# Editing a minibinder against an L,D-transpeptidase domain

The binder covered a surface of short strands and flanking loops, where exposed tyrosines and other nonpolar side chains lay beside an arginine and a pair of aspartates. This surface belonged to an L,D-transpeptidase catalytic domain-containing protein from Chloroflexota. All structures and outcomes described here were computed, and none was tested experimentally.

Target sequence: MPTDTATATDTPWPTNTPKPYSAEQQKIPQTSSDLSGHWIDVNLSEQRLYAYDGATLVSSFLVSTGTSAHPTVTGTYAVYVKYVYTDMRGPGYYLPDVPYTMYFYQGYGIHGTYWHDNFGTPMSHGCVNMRTSEAEWVFNFSKVGTPVIVHY

Starting binder, 93 residues: SDLEAILASLAALRRRAPSFTDADLERFVRFQDRQGIDRREGQYPEFDSPSEAFRFALDSSERAARKLAAAGNEARLRRRREFHAGLLEELQR

At the start, the binder's second helix and the following loop gathered around target Arg89, which formed a salt bridge with binder Asp33. The third helix lay over target Leu95, Pro96 and Tyr114, while the fourth brought arginines to target Asp87 and Asp97. Each design was built on, and compared with, the best sequence up to that point, called the parent sequence.

## Design 1: R79I

The edit modeled here was R79I, and it appeared to impair binding. Binder Arg79, in the fourth helix, had no consistent contact with the target, yet with isoleucine the binder could not be placed reliably. The contacts did not explain this, although a β-branched, nonpolar residue can be a poor substitute for arginine in a helix. The edit was dropped.

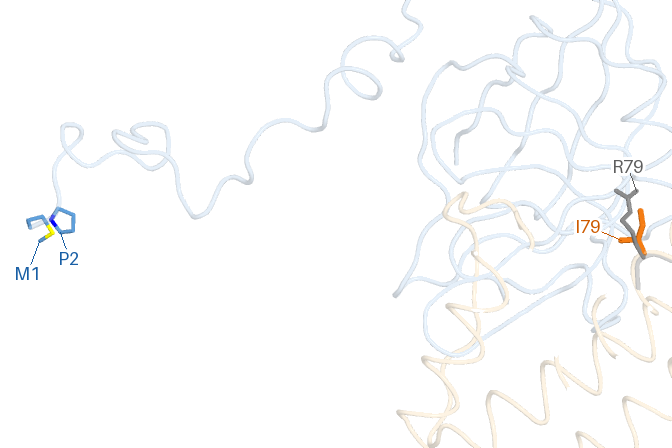
R79I, with the old side chain in gray, the new one in orange, and target Met1 and Pro2 in blue. Dashes in these pictures mark polar contacts in a single prediction; the text counts only contacts that most of the models share.

## Design 2: K67I/R80L

Summary for K67I/R80L: a predicted setback. Binder Lys67, in the third helix, had only grazed target Tyr114. Binder Arg80, in the fourth, had formed salt bridges with target Asp87 and Asp97 and a hydrogen bond to target Tyr94. Leucine could supply none of these, a plausible reason why no dependable complex emerged, though the edits were not tested separately. Neither was kept.

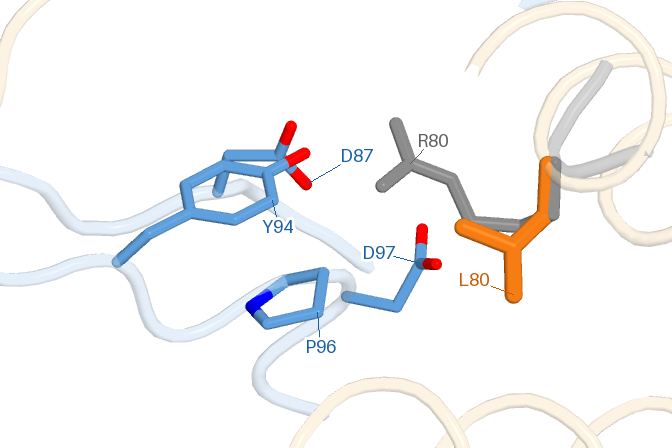
R80L, laid onto the parent's pose, with target Asp87, Tyr94, Pro96 and Asp97.

## Design 3: D38I

The D38I variant showed reduced predicted binding. Binder Asp38, in the loop after the second helix, had lightly touched target Pro12 and Arg89, and with isoleucine the binding mode became uncertain. Aspartate often stabilizes turns, so the cost may have come from a change in loop shape. The parent sequence stood.

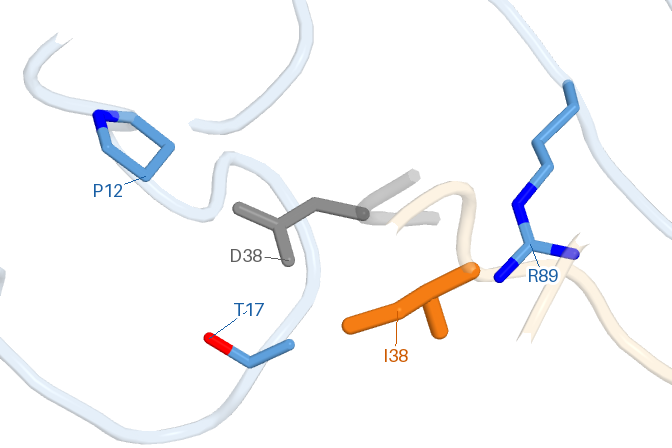
D38I, superimposed on the parent's pose, with target Pro12, Thr17 and Arg89.

## Design 4: E41L

With E41L applied to the binder, binding was predicted to go down. Binder Glu41, in the same loop, had made only glancing contact with target Gly107, and the leucine variant had no well-defined position on the target. So faint a contact offered little explanation for the loss. Glutamate was retained.

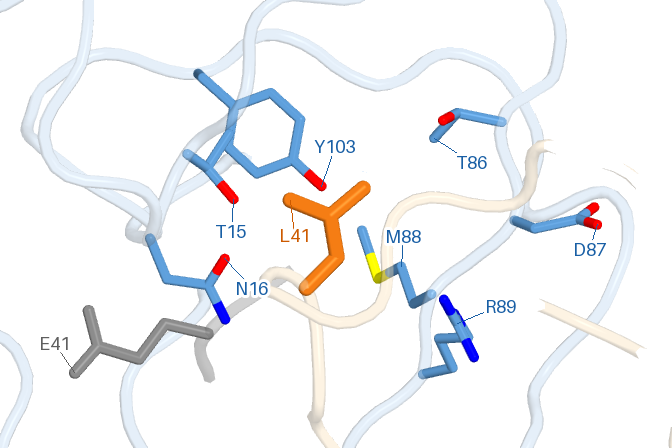
E41L, laid onto the parent's pose, with target residues including Asp87, Met88, Arg89 and Tyr103.

## Design 5: R63Y

R63Y likely made a poorer binder than the parent sequence, according to the prediction. Binder Arg63, in the third helix, had rested against target Tyr114. A flexible arginine can lie along an aromatic ring in ways that a rigid tyrosine may not reproduce, but the variant's placement was too uncertain to check this. The edit was discarded.

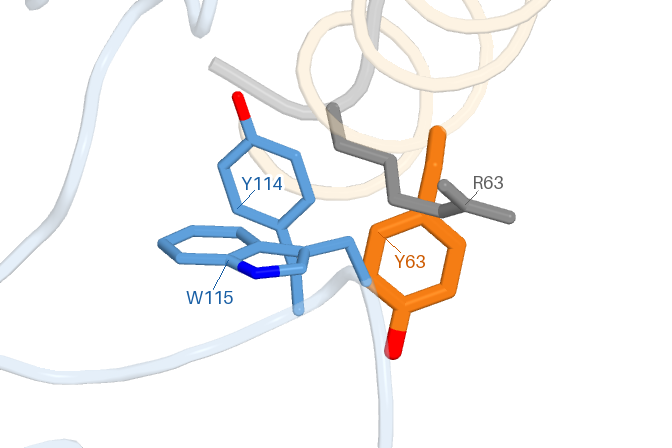
R63Y with target Tyr114 and Trp115.

## Design 6: Q43R

When Q43R was modeled, it appeared to leave binding about the same. Binder Gln43, in the loop, had packed against target Cys127. The arginine instead brushed target His70 and His125, and the binder shifted on the target. The longer, charged side chain seemed to exchange one arrangement for another of similar merit, and it was not carried forward.

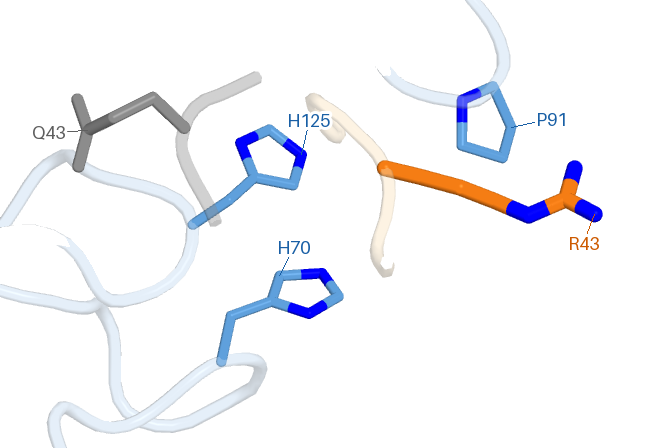
Q43R, with the old binder laid onto the new pose, and target His70, Pro91 and His125.

## Design 7: S60A

Summary for S60A: a predicted improvement. Binder Ser60, in the third helix, had lain against target Tyr114. Alanine kept that contact and also packed against target Leu95. A hydroxyl is costly to bury without a partner, so a plain methyl group probably suited this nonpolar patch better, and alanine's preference for helices may have helped. S60A entered the parent sequence.

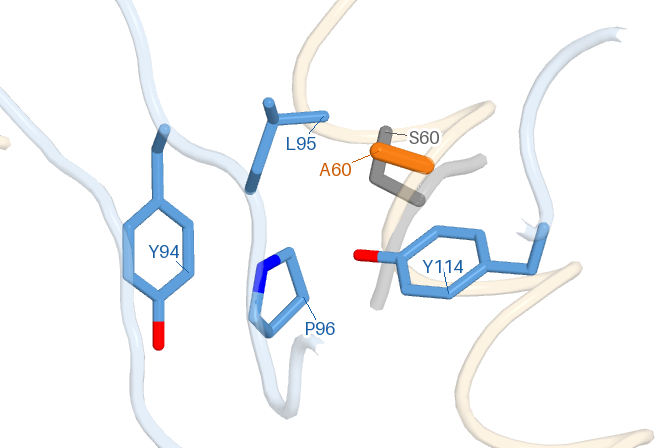
S60A with target Tyr94, Leu95, Pro96 and Tyr114.

## Design 8: K67D

The K67D variant showed improved binding in the prediction. Lysine and aspartate alike only skimmed target Tyr114 from the third helix, so direct contacts did not account for the gain. Reversing the charge might have eased repulsion within the binder, where Arg63 sat one helical turn away. K67D was carried forward alongside S60A.

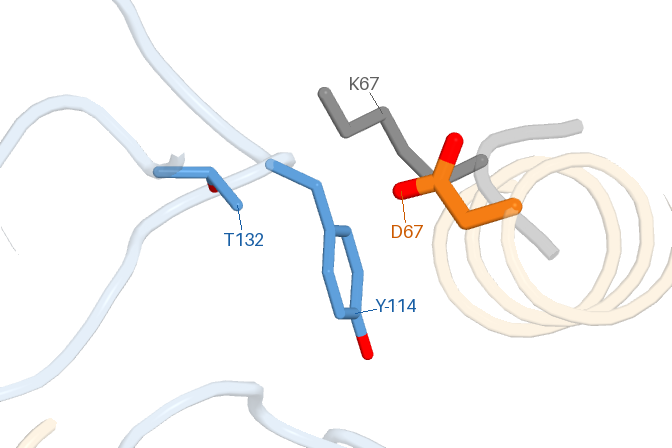
K67D with target Tyr114 and Thr132.

## Design 9: D33A

Once D33A was applied, predicted binding went down sharply. Binder Asp33, in the second helix, had paired its charge with target Arg89, which alanine scarcely reached. Elsewhere, binder Ala53 gained packing against target Gly92, while the backbone of binder Tyr44 lost a hydrogen bond to target His125. Because this edit came alone, it was good evidence that the salt bridge mattered. Aspartate stayed.

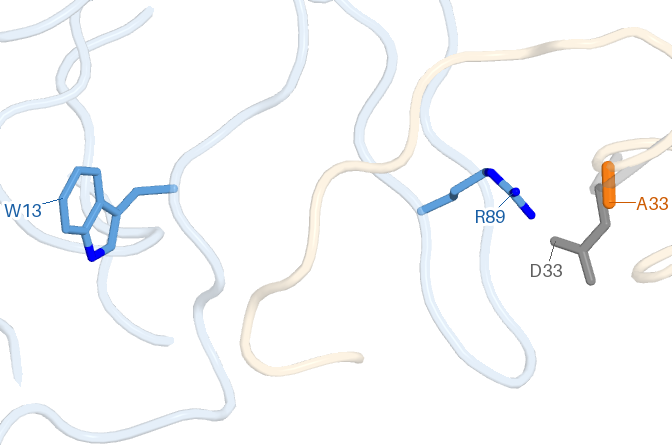
D33A with target Trp13 and Arg89.

## Design 10: A57M/N73V

A57M/N73V was predicted to give a far poorer binder than the parent sequence. Binder Ala57, in the third helix, had just reached target Tyr94, and methionine packed against both target Tyr93 and Tyr94. In the loop after that helix, replacing binder Asn73 with valine turned a faint contact with target Tyr85 into packing.

Elsewhere, binder Gln43 gained a backbone hydrogen bond to target Trp115, binder Leu68 met target Asp97, and binder Arg79 formed a salt bridge with target Asp87. However, binder Tyr44 lost its backbone hydrogen bond to target His125, and binder Phe47 came away from target Tyr93. Methionine may have crowded the loop out of place, though neither edit was isolated. Added contacts did not guarantee a better design, and both edits were dropped.

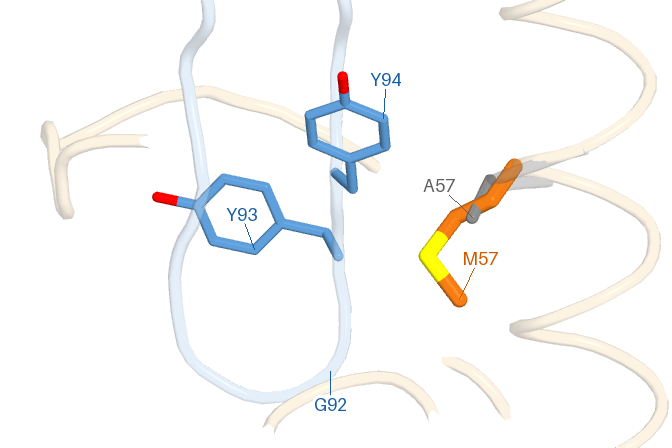
A57M with target Gly92, Tyr93 and Tyr94.

## Design 11: V29P/A71G

The pair modeled here was V29P/A71G, and it appeared to impair binding severely. The backbone of binder Val29 had hydrogen-bonded to target Arg89, while binder Ala71 had hardly touched target Tyr85. The variant yielded no trustworthy pose. Proline lacks an amide hydrogen and could have distorted the second helix, while glycine could have loosened the third. Neither edit was adopted.

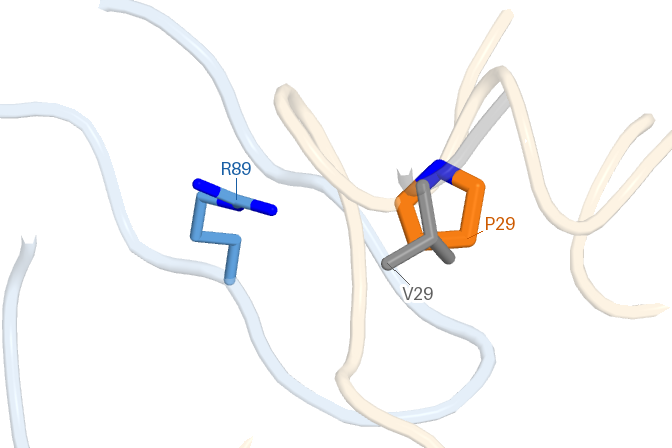
V29P, superimposed on the parent's pose, with target Arg89.

## Design 12: L68Y/N73W

Summary for L68Y/N73W: a large predicted setback. Binder Leu68, in the third helix, had packed against target Tyr85, with binder Asn73 at the fringe of the same residue. After the edits, the binder's position was unresolved. Two bulky aromatic side chains may have been more than this corner could accommodate, although either alone might have been responsible. The parent sequence was unchanged.

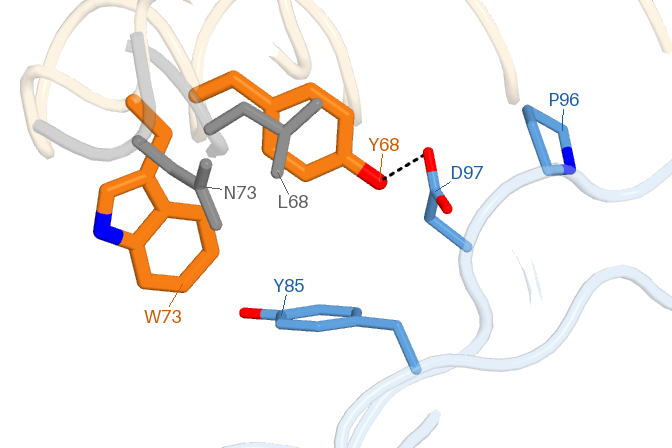
L68Y/N73W with target Tyr85, Pro96 and Asp97.

## Design 13: G36I

The G36I variant showed greatly reduced predicted binding. Binder Gly36 had made no lasting target contact, but it sat in the loop just before binder Ile37, whose backbone bonded to target Arg89. No reliable complex was obtained with isoleucine. Glycine allows backbone angles that isoleucine strongly disfavors, so the loop probably needed it to turn. Glycine was kept.

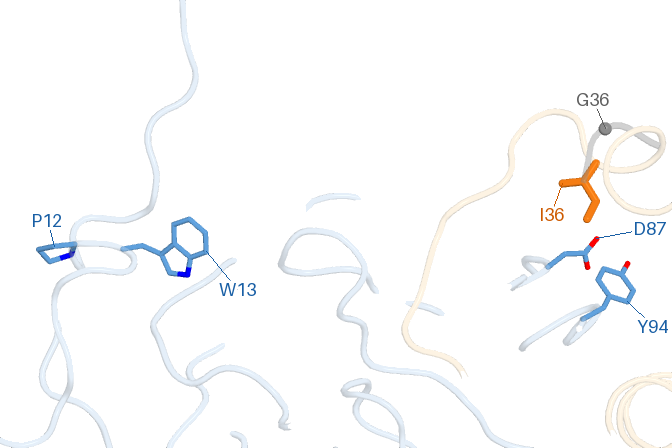
G36I with target Pro12, Trp13, Asp87 and Tyr94.

## Design 14: D33Y/R39E

With D33Y/R39E applied, computed binding fell steeply. Binder Arg39, in the loop, had lain against target Arg89 despite their like charges, so glutamate there might have been attractive. But tyrosine removed the salt bridge from binder Asp33 to that same arginine, and the variant could not be positioned with confidence. Given D33A, losing the aspartate was the likelier cause, leaving the effect of R39E alone unknown. Both edits were set aside.

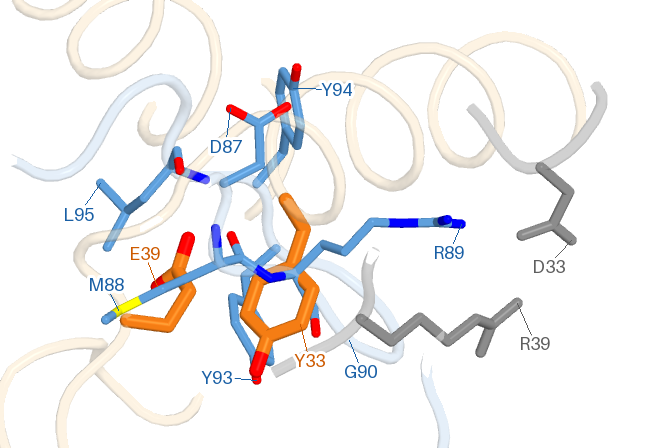
D33Y/R39E, laid onto the parent's pose, with target residues including Asp87, Arg89, Tyr93 and Tyr94.

## Design 15: V29E/P45Y

V29E/P45Y likely made a better binder than the parent sequence, as modeled. Binder Glu29 preserved valine's backbone hydrogen bond to target Arg89 and added a hydrogen bond to the backbone of target Gly92. In the loop, binder Pro45 had only grazed target His125, whereas tyrosine packed against target Tyr93 and Leu95 and hydrogen-bonded to target Trp115. Binder Arg63 lost a hydrogen bond to the backbone of target Tyr114.

A ring tipped with a hydroxyl seemed well matched to this largely aromatic patch, but the credit could not be divided between the edits. Both joined the parent sequence.

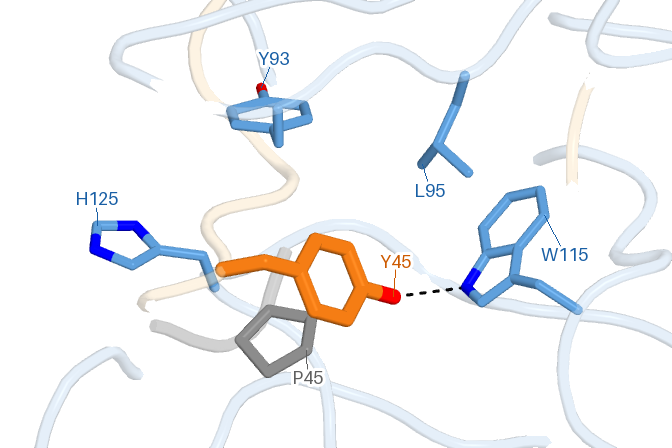
P45Y with target Tyr93, Leu95, Trp115 and His125.

## Design 16: D38P/F47M

When D38P/F47M was modeled, it appeared to enhance binding. Binder Pro38, like the aspartate before it, made only marginal contact with target Arg89. Binder Phe47 had packed against target Gly92 and Tyr93, whereas methionine merely brushed that glycine, and binder Tyr45 also lost its packing against target Tyr93.

The contacts therefore did not explain the gain. Proline may have stiffened the loop in a useful shape, as isoleucine at that position presumably had not, but methionine could also have contributed. Both edits were carried forward.

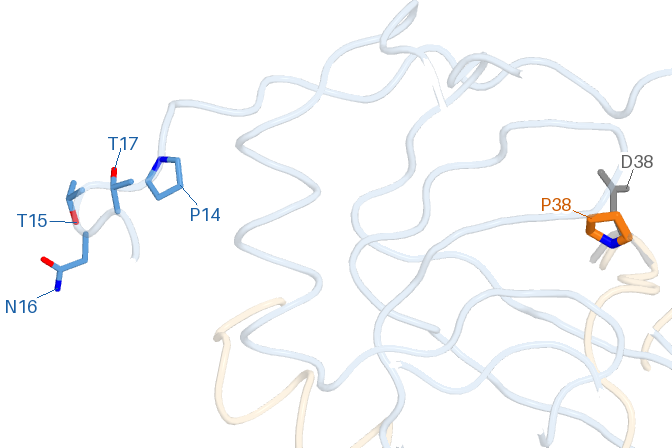
D38P with target Pro14, Thr15, Asn16 and Thr17.

## Design 17: R40A

Summary for R40A: a neutral change in predicted binding. Binder Arg40, in the loop, had packed against target Tyr103 and shared a backbone-to-backbone hydrogen bond with target Arg89. Alanine gave up the packing, kept the bond and added another from its backbone to target Tyr93. Target Trp13 also gained a backbone hydrogen bond from binder Gln35 and packing from binder Ile37. The arginine side chain was either dispensable or compensated for, and the parent sequence remained as it was.

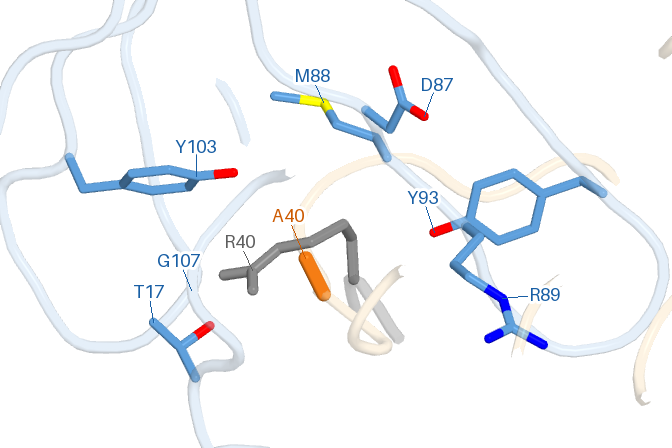
R40A with target residues including Arg89, Tyr93, Tyr103 and Gly107.

## The resulting binder

The best overall was design 16, which carried V29E/D38P/P45Y/F47M/S60A/K67D and was predicted to bind far better than the start.

Final sequence: SDLEAILASLAALRRRAPSFTDADLERFERFQDRQGIPRREGQYYEMDSPSEAFRFALDASERAARDLAAAGNEARLRRRREFHAGLLEELQR

Its interface was modeled with confidence. Binder Gln43 now nestled against target Leu95, His111 and Trp115, hydrogen-bonding to target His111 and Asn129. Binder Tyr45 held on to target Trp115, although the bond from binder Glu29 to target Gly92 was no longer seen.

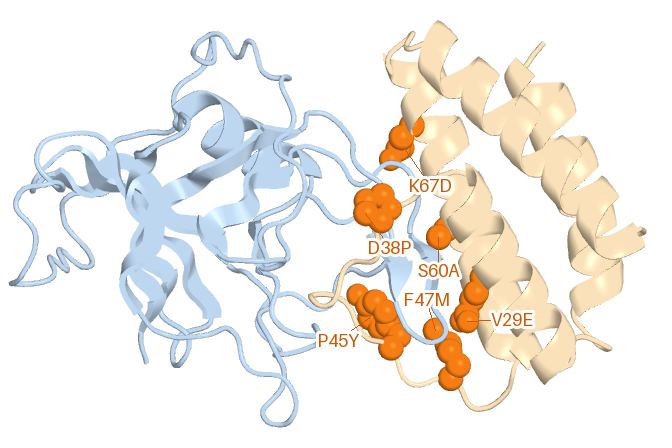
The whole final complex, with the target in pale blue, the binder in pale orange and side chains that differ from the start as orange spheres.

## What this target wants from a binder

The predictions favored a binder that surrounded target Arg89, using an aspartate at binder position 33, a glutamine at 32, and backbone hydrogen bonds from 29, 37 and 40. The best design also answered target Asp87 and Asp97 with binder Arg80, supported by binder Arg76.

On the nonpolar surface, the favored binder set Phe28 and Phe83 against target Tyr94, and its Leu68 against target Tyr85. Over target Tyr114, it did better with alanine than serine at position 60, and with arginine than tyrosine at 63. Aspartate at binder position 67 helped by itself, while binder Glu29 with Tyr45, and Pro38 with Met47, were supported only as pairs.

The predictions disfavored removing binder Asp33, placing isoleucine or leucine at loop positions 36, 38 or 41, and putting isoleucine at 79, even though several of these positions hardly met the target. Paired edits also argued, less specifically, against losing binder Arg80, introducing helix breakers at 29 and 71, and adding bulk at 57, 68 and 73.